Interviewer: A proline stands out at this site on ferredoxin, its rigid, nonpolar ring following a cysteine in a loop. The target sequence is MGKYKLEHDRPNCIGCGACAAVCPEFWEMVEDGKSDIKGAPTRSDHWQEAEFDEKDFEGNKEAADACPVNVIHITNKETGEKVI

The starting design, a minibinder of 74 residues, is MSREERRMLRLIEAAIANPEVFRAHPEAYMRKYRKIMRKYARSREIRRAFRELHRRFPEVLEEHFSEEELRLFL

In silico complex, binder last:
Amino acid sequence: MGKYKLEHDRPNCIGCGACAAVCPEFWEMVEDGKSDIKGAPTRSDHWQEAEFDEKDFEGNKEAADACPVNVIHITNKETGEKVI
Amino acid sequence: MSREERRMLRLIEAAIANPEVFRAHPEAYMRKYRKIMRKYARSREIRRAFRELHRRFPEVLEEHFSEEELRLFL
Repeated sequence: MGKYKLEHDRPNCIGCGACAAVCPEFWEMVEDGKSDIKGAPTRSDHWQEAEFDEKDFEGNKEAADACPVNVIHITNKETGEKVI
Repeated sequence: MSREERRMLRLIEAAIANPEVFRAHPEAYMRKYRKIMRKYARSREIRRAFRELHRRFPEVLEEHFSEEELRLFL
């Protein structure tokens, strides 16, 4: 079970590739020039959502920090804290 | 090299790897690069990466950084 919620505002992604370079375990570049969270379902608002555990926090935080347009968000599901 | 320095290098490398995206959205990158260079200007690896970014995109960096900033960072 994942402690953290990972969200991607994909409509506003510019396709910089930083997230996939930093955290390839979770992120990949796809054919339309944007990135995906690997295996993540797409919501009705076209955002993507996934979960991850503490061992993957640093990688996904690095991906979020590297995004020049800040479209990657992380929430601590146990506390409700919005990390980024 | 520290973990934070390595993350900063990857951001610079991403711009080099995706030049059309970097050229289309320079302001987003420049906010982060200014913070990187102010914190890590003494890092040999960071300065080398920033010099390469400048070599590949001179007009972009010169438009967004002052001459004084470029002297400090290059």

How are its variants judged?

Designer: Each is compared with the incumbent, the best design so far. Every structure and effect comes from a computed prediction of the interface, not a measurement. The starting design has no reliably predicted position on the target.

Interviewer: What comes of leucine in place of the binder's Arg10, in helix 1, with isoleucine in place of Val21, in helix 2?

Designer: The pair ranks about the same. Both mutations add nonpolar surface, but the placement stays uncertain, so no contacts can be assigned.

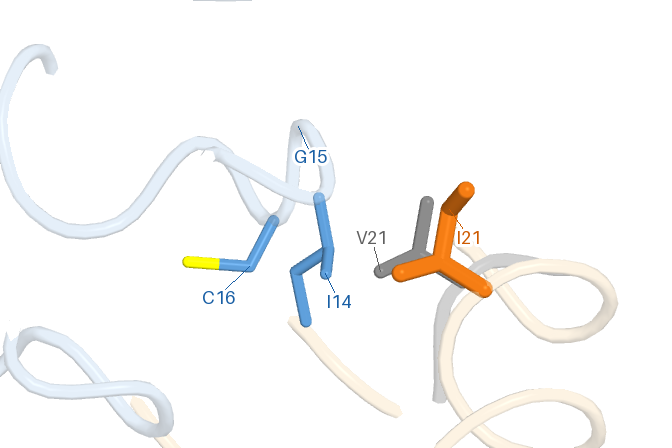
Isoleucine (orange) in place of Val21 (gray), with the target's Ile14, Gly15 and Cys16 (blue). Throughout, dashed lines are the polar contacts of just the one model drawn; the description keeps to bonds found in a majority of the models.

Interviewer: And aspartate in place of Ala28, in the binder's helix 3?

Designer: It is predicted to be tolerated, with no gain. The added negative charge leaves the binder unplaced.

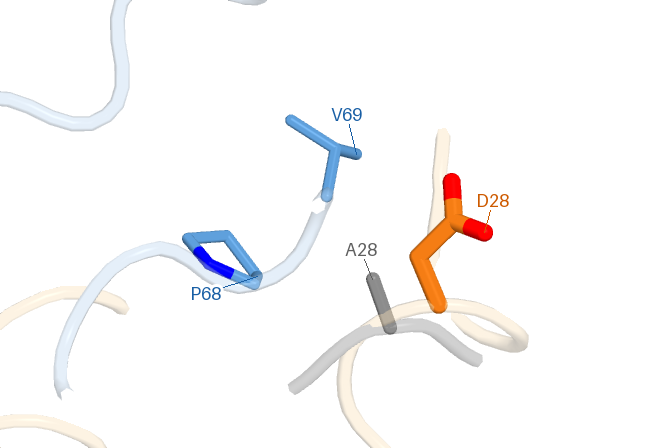
Aspartate in place of Ala28, with the target's Pro68 and Val69.

Interviewer: Aspartate in place of Arg7, in helix 1?

Designer: The ranking hardly moves. This reverses a charge, but without a settled complex that says little about what the position needs.

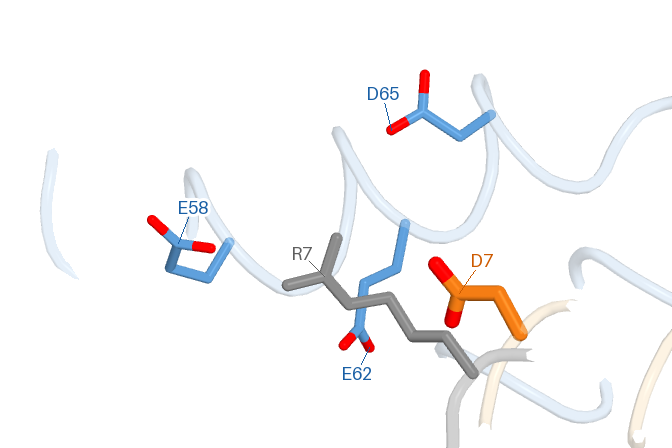
Aspartate in place of Arg7, with the target's Glu58, Glu62 and Asp65.

Interviewer: What about glutamine in place of Asn18, in the loop after helix 1?

Designer: That variant ranks level with the incumbent. The amide reaches one carbon farther, and the binder's position remains unresolved.

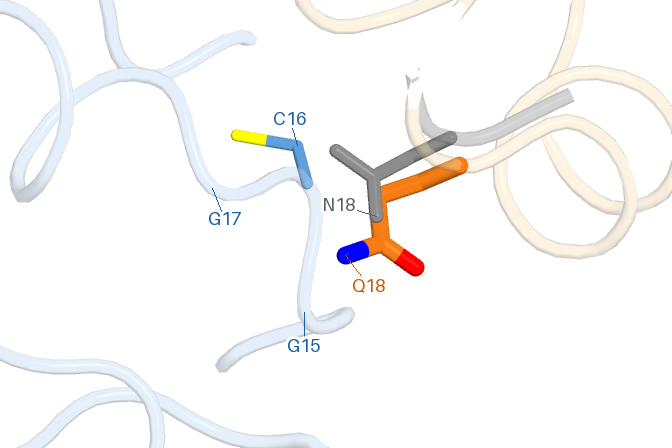
Glutamine in place of Asn18, with the target's Gly15, Cys16 and Gly17.

Interviewer: Tyrosine in place of Ala28?

Designer: It ranks worse. A bulky ring replaces a methyl group, but neither design docks convincingly, so contacts cannot explain the drop.

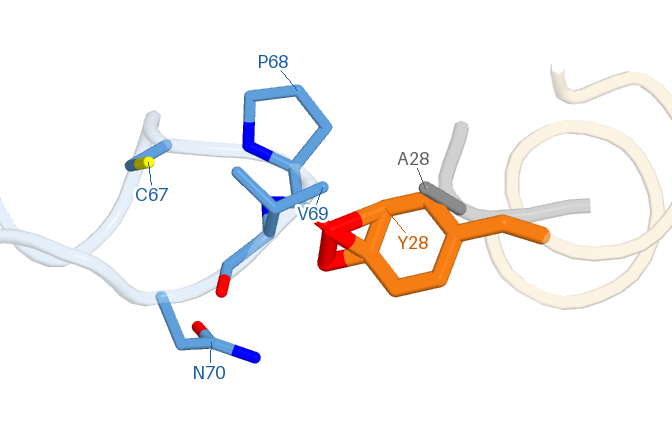
Tyrosine in place of Ala28, with the target's Cys67, Pro68, Val69 and Asn70.

Interviewer: How does glycine in place of Ala14 fare, in helix 1?

Designer: It is predicted to be neutral. Glycine generally loosens a helix, but there is no defined interface here to disturb.

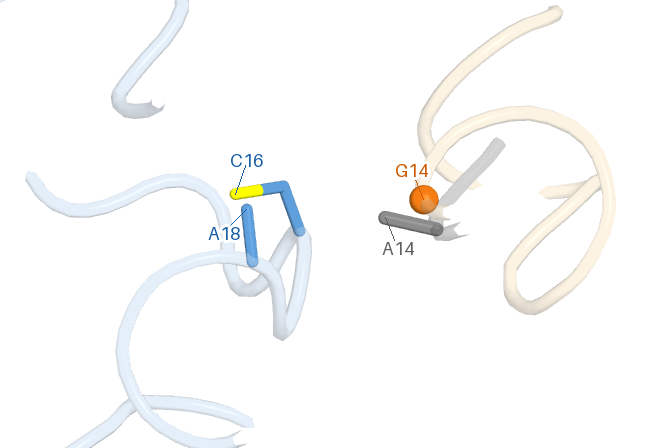
Glycine in place of Ala14, with the target's Cys16 and Ala18.

Interviewer: Phenylalanine in place of Arg10?

Designer: The variant ranks much as the incumbent does. Exchanging the charge for an aromatic ring doesn't settle where the binder sits.

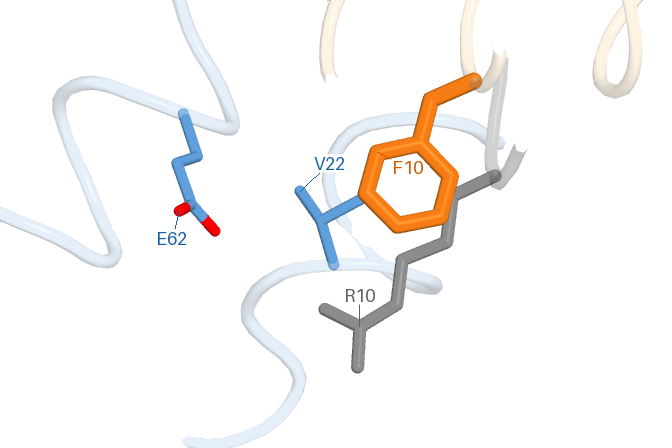
Phenylalanine in place of Arg10, with the target's Val22 and Glu62.

Interviewer: And glutamate in place of Arg7?

Designer: This mutation is predicted to be tolerated. Like aspartate, the longer acid brings neither a gain nor a dependable placement.

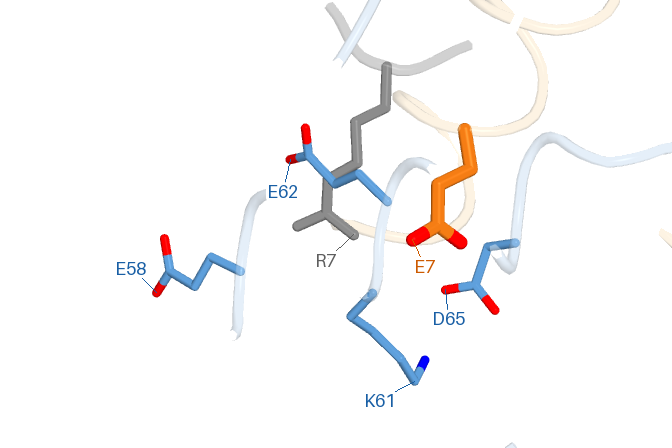
Glutamate in place of Arg7, with the target's Glu58, Lys61, Glu62 and Asp65.

Interviewer: What does glutamine in place of Arg10 do?

Designer: It makes no real difference to the ranking. A neutral polar side chain leaves the complex just as uncertain.

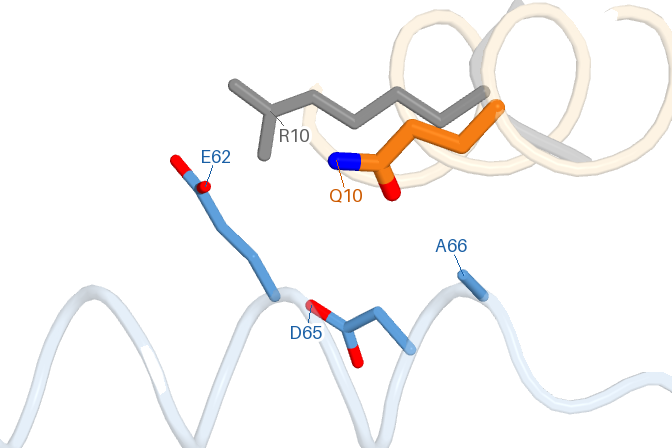
Glutamine in place of Arg10, with the target's Glu62, Asp65 and Ala66, the old binder overlaid on the new pose.

Interviewer: Asparagine in place of Ala28?

Designer: That ranks worse, with no trustworthy contacts to say why. Size alone is a poor explanation, since the similarly sized aspartate is tolerated. The starting design is still the incumbent.

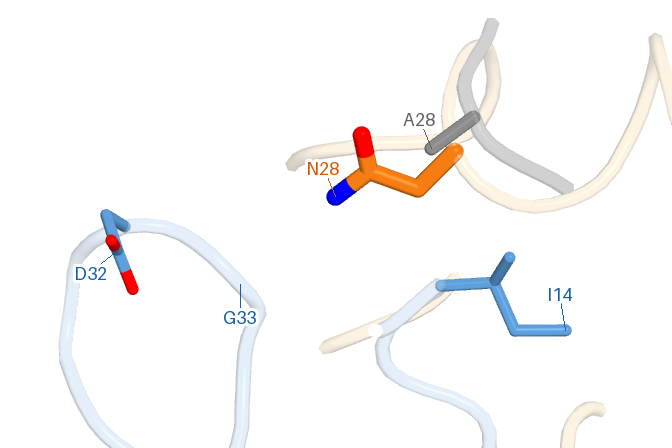
Asparagine in place of Ala28, with the target's Ile14, Asp32 and Gly33, the old binder overlaid on the new pose.

Interviewer: What about arginine in place of Asn18?

Designer: It ranks far better and becomes the incumbent. The binder now has a defined position, with Arg18 hydrogen bonding to the backbone of the target's Gly15 and lying against its Cys16 and Met29. Glycine leaves the backbone accessible, and arginine offers hydrogen bond donors at the end of a long stem that can rest on nonpolar groups. That reach, perhaps helped by the charge, may be what asparagine and glutamine lack.

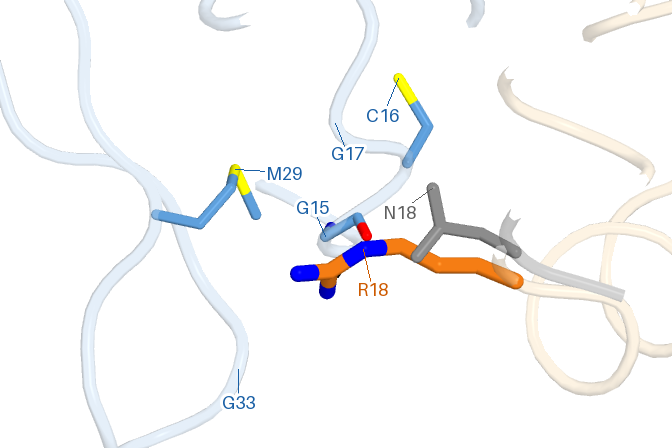
Arginine in place of Asn18, with the target's Gly15, Cys16, Gly17, Met29 and Gly33.

Interviewer: On that incumbent, isoleucine in place of Arg10?

Designer: The mutation is predicted to be advantageous and is carried forward. Arg10 hydrogen bonds to the backbone of the target's Ala21 and touches Val22. Isoleucine gives up the bond, keeps Val22 and adds Ala18, while elsewhere the binder's Tyr29 loses touch with the target's Pro68. A compact hydrocarbon plausibly suits this nonpolar face of a target helix. Leucine and phenylalanine are tried only on a binder that lacks Arg18 and has no settled position, so their neutral outcomes are not a fair comparison.

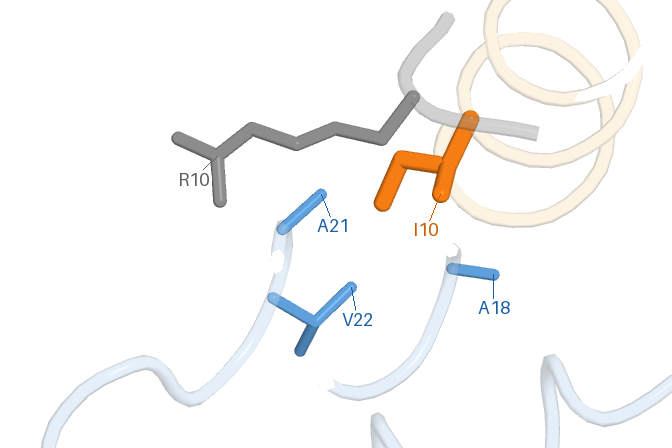
Isoleucine in place of Arg10, with the target's Ala18, Ala21 and Val22.

Interviewer: Next door in helix 1, valine in place of Leu11?

Designer: Valine ranks worse. Leucine rests against the target's Pro68, whereas valine only grazes Ala66. The neighbours adjust too: the binder's Arg7 trades contact with the target's Ala66 for Glu62, and Ile10 picks up Ala21. The likely trouble is that valine, one carbon shorter, cannot reach the proline ring.

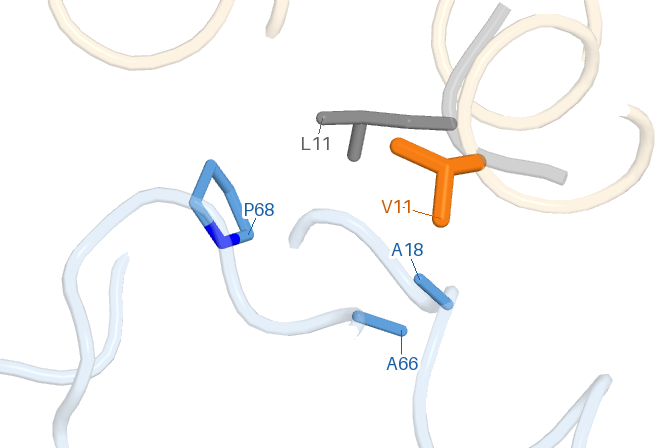
Valine in place of Leu11, with the target's Ala18, Ala66 and Pro68.

Interviewer: What of threonine in place of Ala14, together with leucine in place of Phe73, in helix 6?

Designer: Together they rank better, and both join the incumbent. Alanine touches only the target's Ala18, while the larger threonine covers Gly17 as well. Position 73 makes no lasting target contact with either side chain. Elsewhere, the binder's Arg3 meets the target's Glu58 and Tyr29 regains Pro68, though Arg18 loses Cys16. Threonine may fill the space beside two small target residues, but neither mutation is tested alone, so the credit stays with the pair.

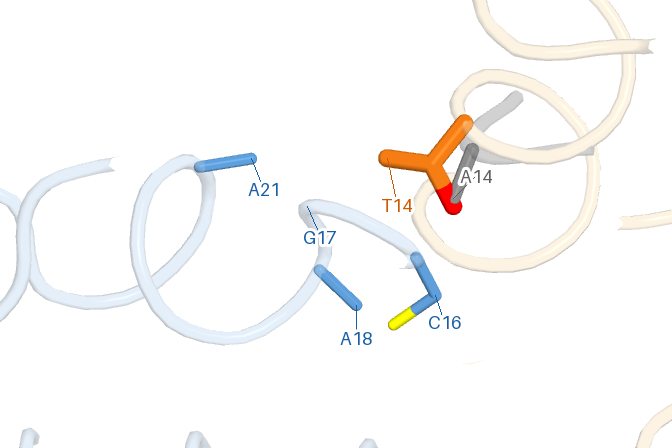
Threonine in place of Ala14, with the target's Cys16, Gly17, Ala18 and Ala21.

Interviewer: And valine in place of Leu11 on this background?

Designer: It is predicted to be damaging here too. Valine now sits properly against the target's Ala66, but again gives up leucine's contact with Pro68. That suggests covering the alanine is no substitute for reaching the proline, and Leu11 stays.

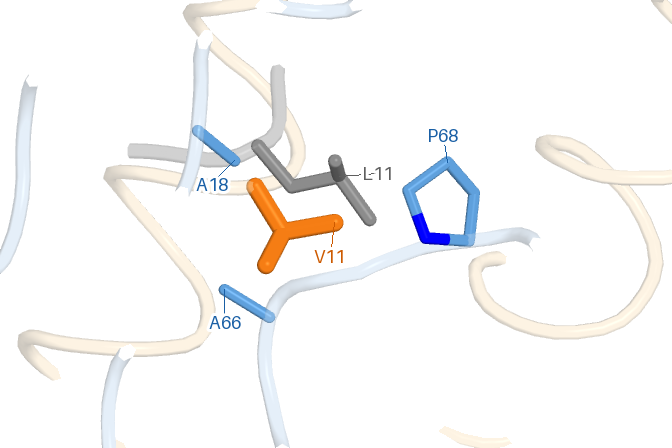
Valine in place of Leu11, with the target's Ala18, Ala66 and Pro68.

Interviewer: Histidine in place of Phe57, in one of the binder's loops?

Designer: This variant ranks far worse. Neither residue keeps up any contact with the target, yet the binder's Tyr29 loses both Cys16 and Pro68 across the interface. The effect appears indirect. Phenylalanine may support the fold that positions helix 3 in a way the smaller, more polar histidine cannot, though the contacts don't establish that.

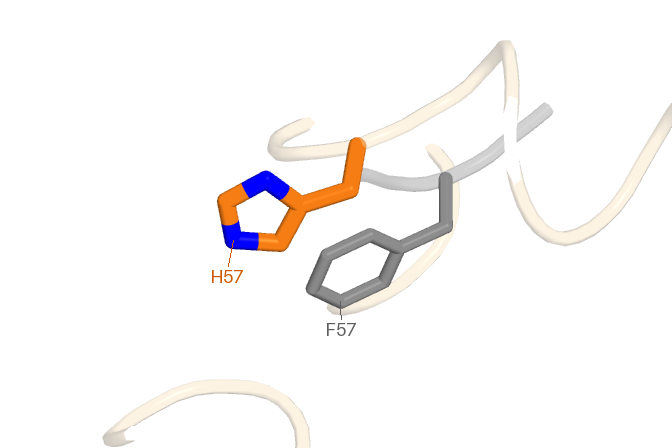
Histidine in place of Phe57, with no target residue near enough to be drawn.

Interviewer: And asparagine in place of Lys32, in helix 3?

Designer: The prediction is that it is damaging. Lysine hydrogen bonds to the backbone of the target's Asp65 and Cys67, bonds to Asn70 as well, and lies along Pro68. Asparagine replaces all that with a hydrogen bond to the Pro68 backbone. The binder's Tyr29 also loses Pro68, although Ile10 gains contact with the target's Ala18 and Arg18 with Cys16. Lysine probably suits the spot because its long chain crosses the proline and delivers a charged amine to clustered oxygens, which a short, neutral amide cannot match.

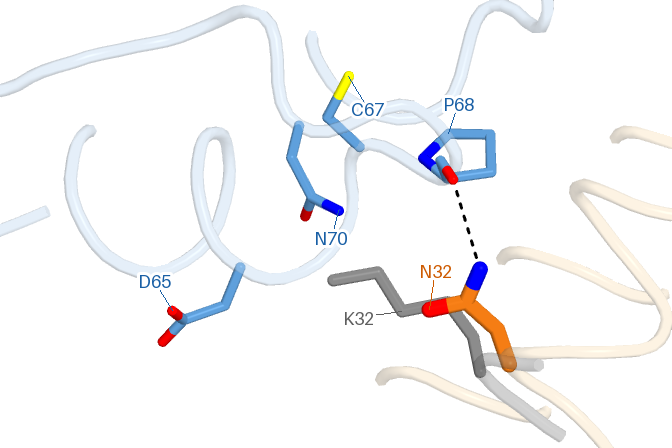
Asparagine in place of Lys32, with the target's Asp65, Cys67, Pro68 and Asn70.

Interviewer: Which design is best overall?

Designer: The one with isoleucine in place of Arg10, threonine in place of Ala14, arginine in place of Asn18 and leucine in place of Phe73. It ranks far better than the start and has a confidently predicted interface. Its sequence is MSREERRMLILIETAIARPEVFRAHPEAYMRKYRKIMRKYARSREIRRAFRELHRRFPEVLEEHFSEEELRLLL

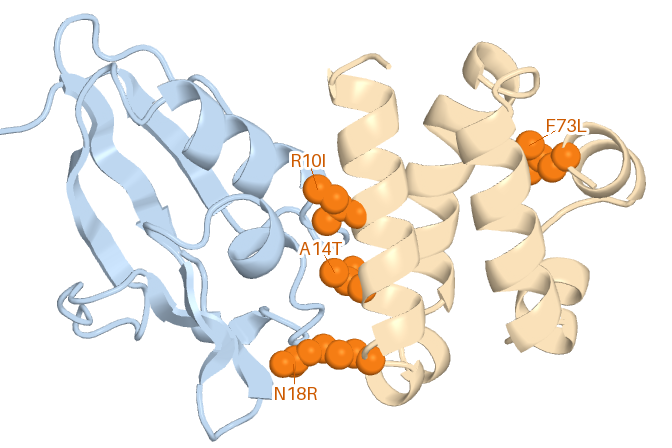
The whole final complex, with the target in pale blue, the binder in pale orange and side chains that differ from the start as orange spheres.

Interviewer: So what does this target want from a binder?

Designer: The predictions favor a long, positively charged hydrogen bond donor at each of two target loops: the binder's Arg18 at the Gly15 backbone, and Lys32 at the Asp65 and Cys67 backbone and Asn70. They also favor nonpolar cover for the target's Pro68, supplied by the binder's Leu11, Ala28 and Tyr29. Compact side chains suit the target's Gly17, Ala18 and Val22, with Ile10 on the valine and Thr14, supported only as part of a pair, on the other two.

In the final model, the binder's Arg3 forms a salt bridge with the target's Glu58, and Arg7 with Glu62 and Asp65, while Val21 and His25 rest on the target's Ile14. Those roles are read from the structure, since no variant tests them once the binder has a defined position.

The predictions argue against shortening the binder's Leu11 or Lys32, against tyrosine or asparagine at 28, though only in an unplaced binder, and against histidine in place of Phe57, which seems to matter without touching the target.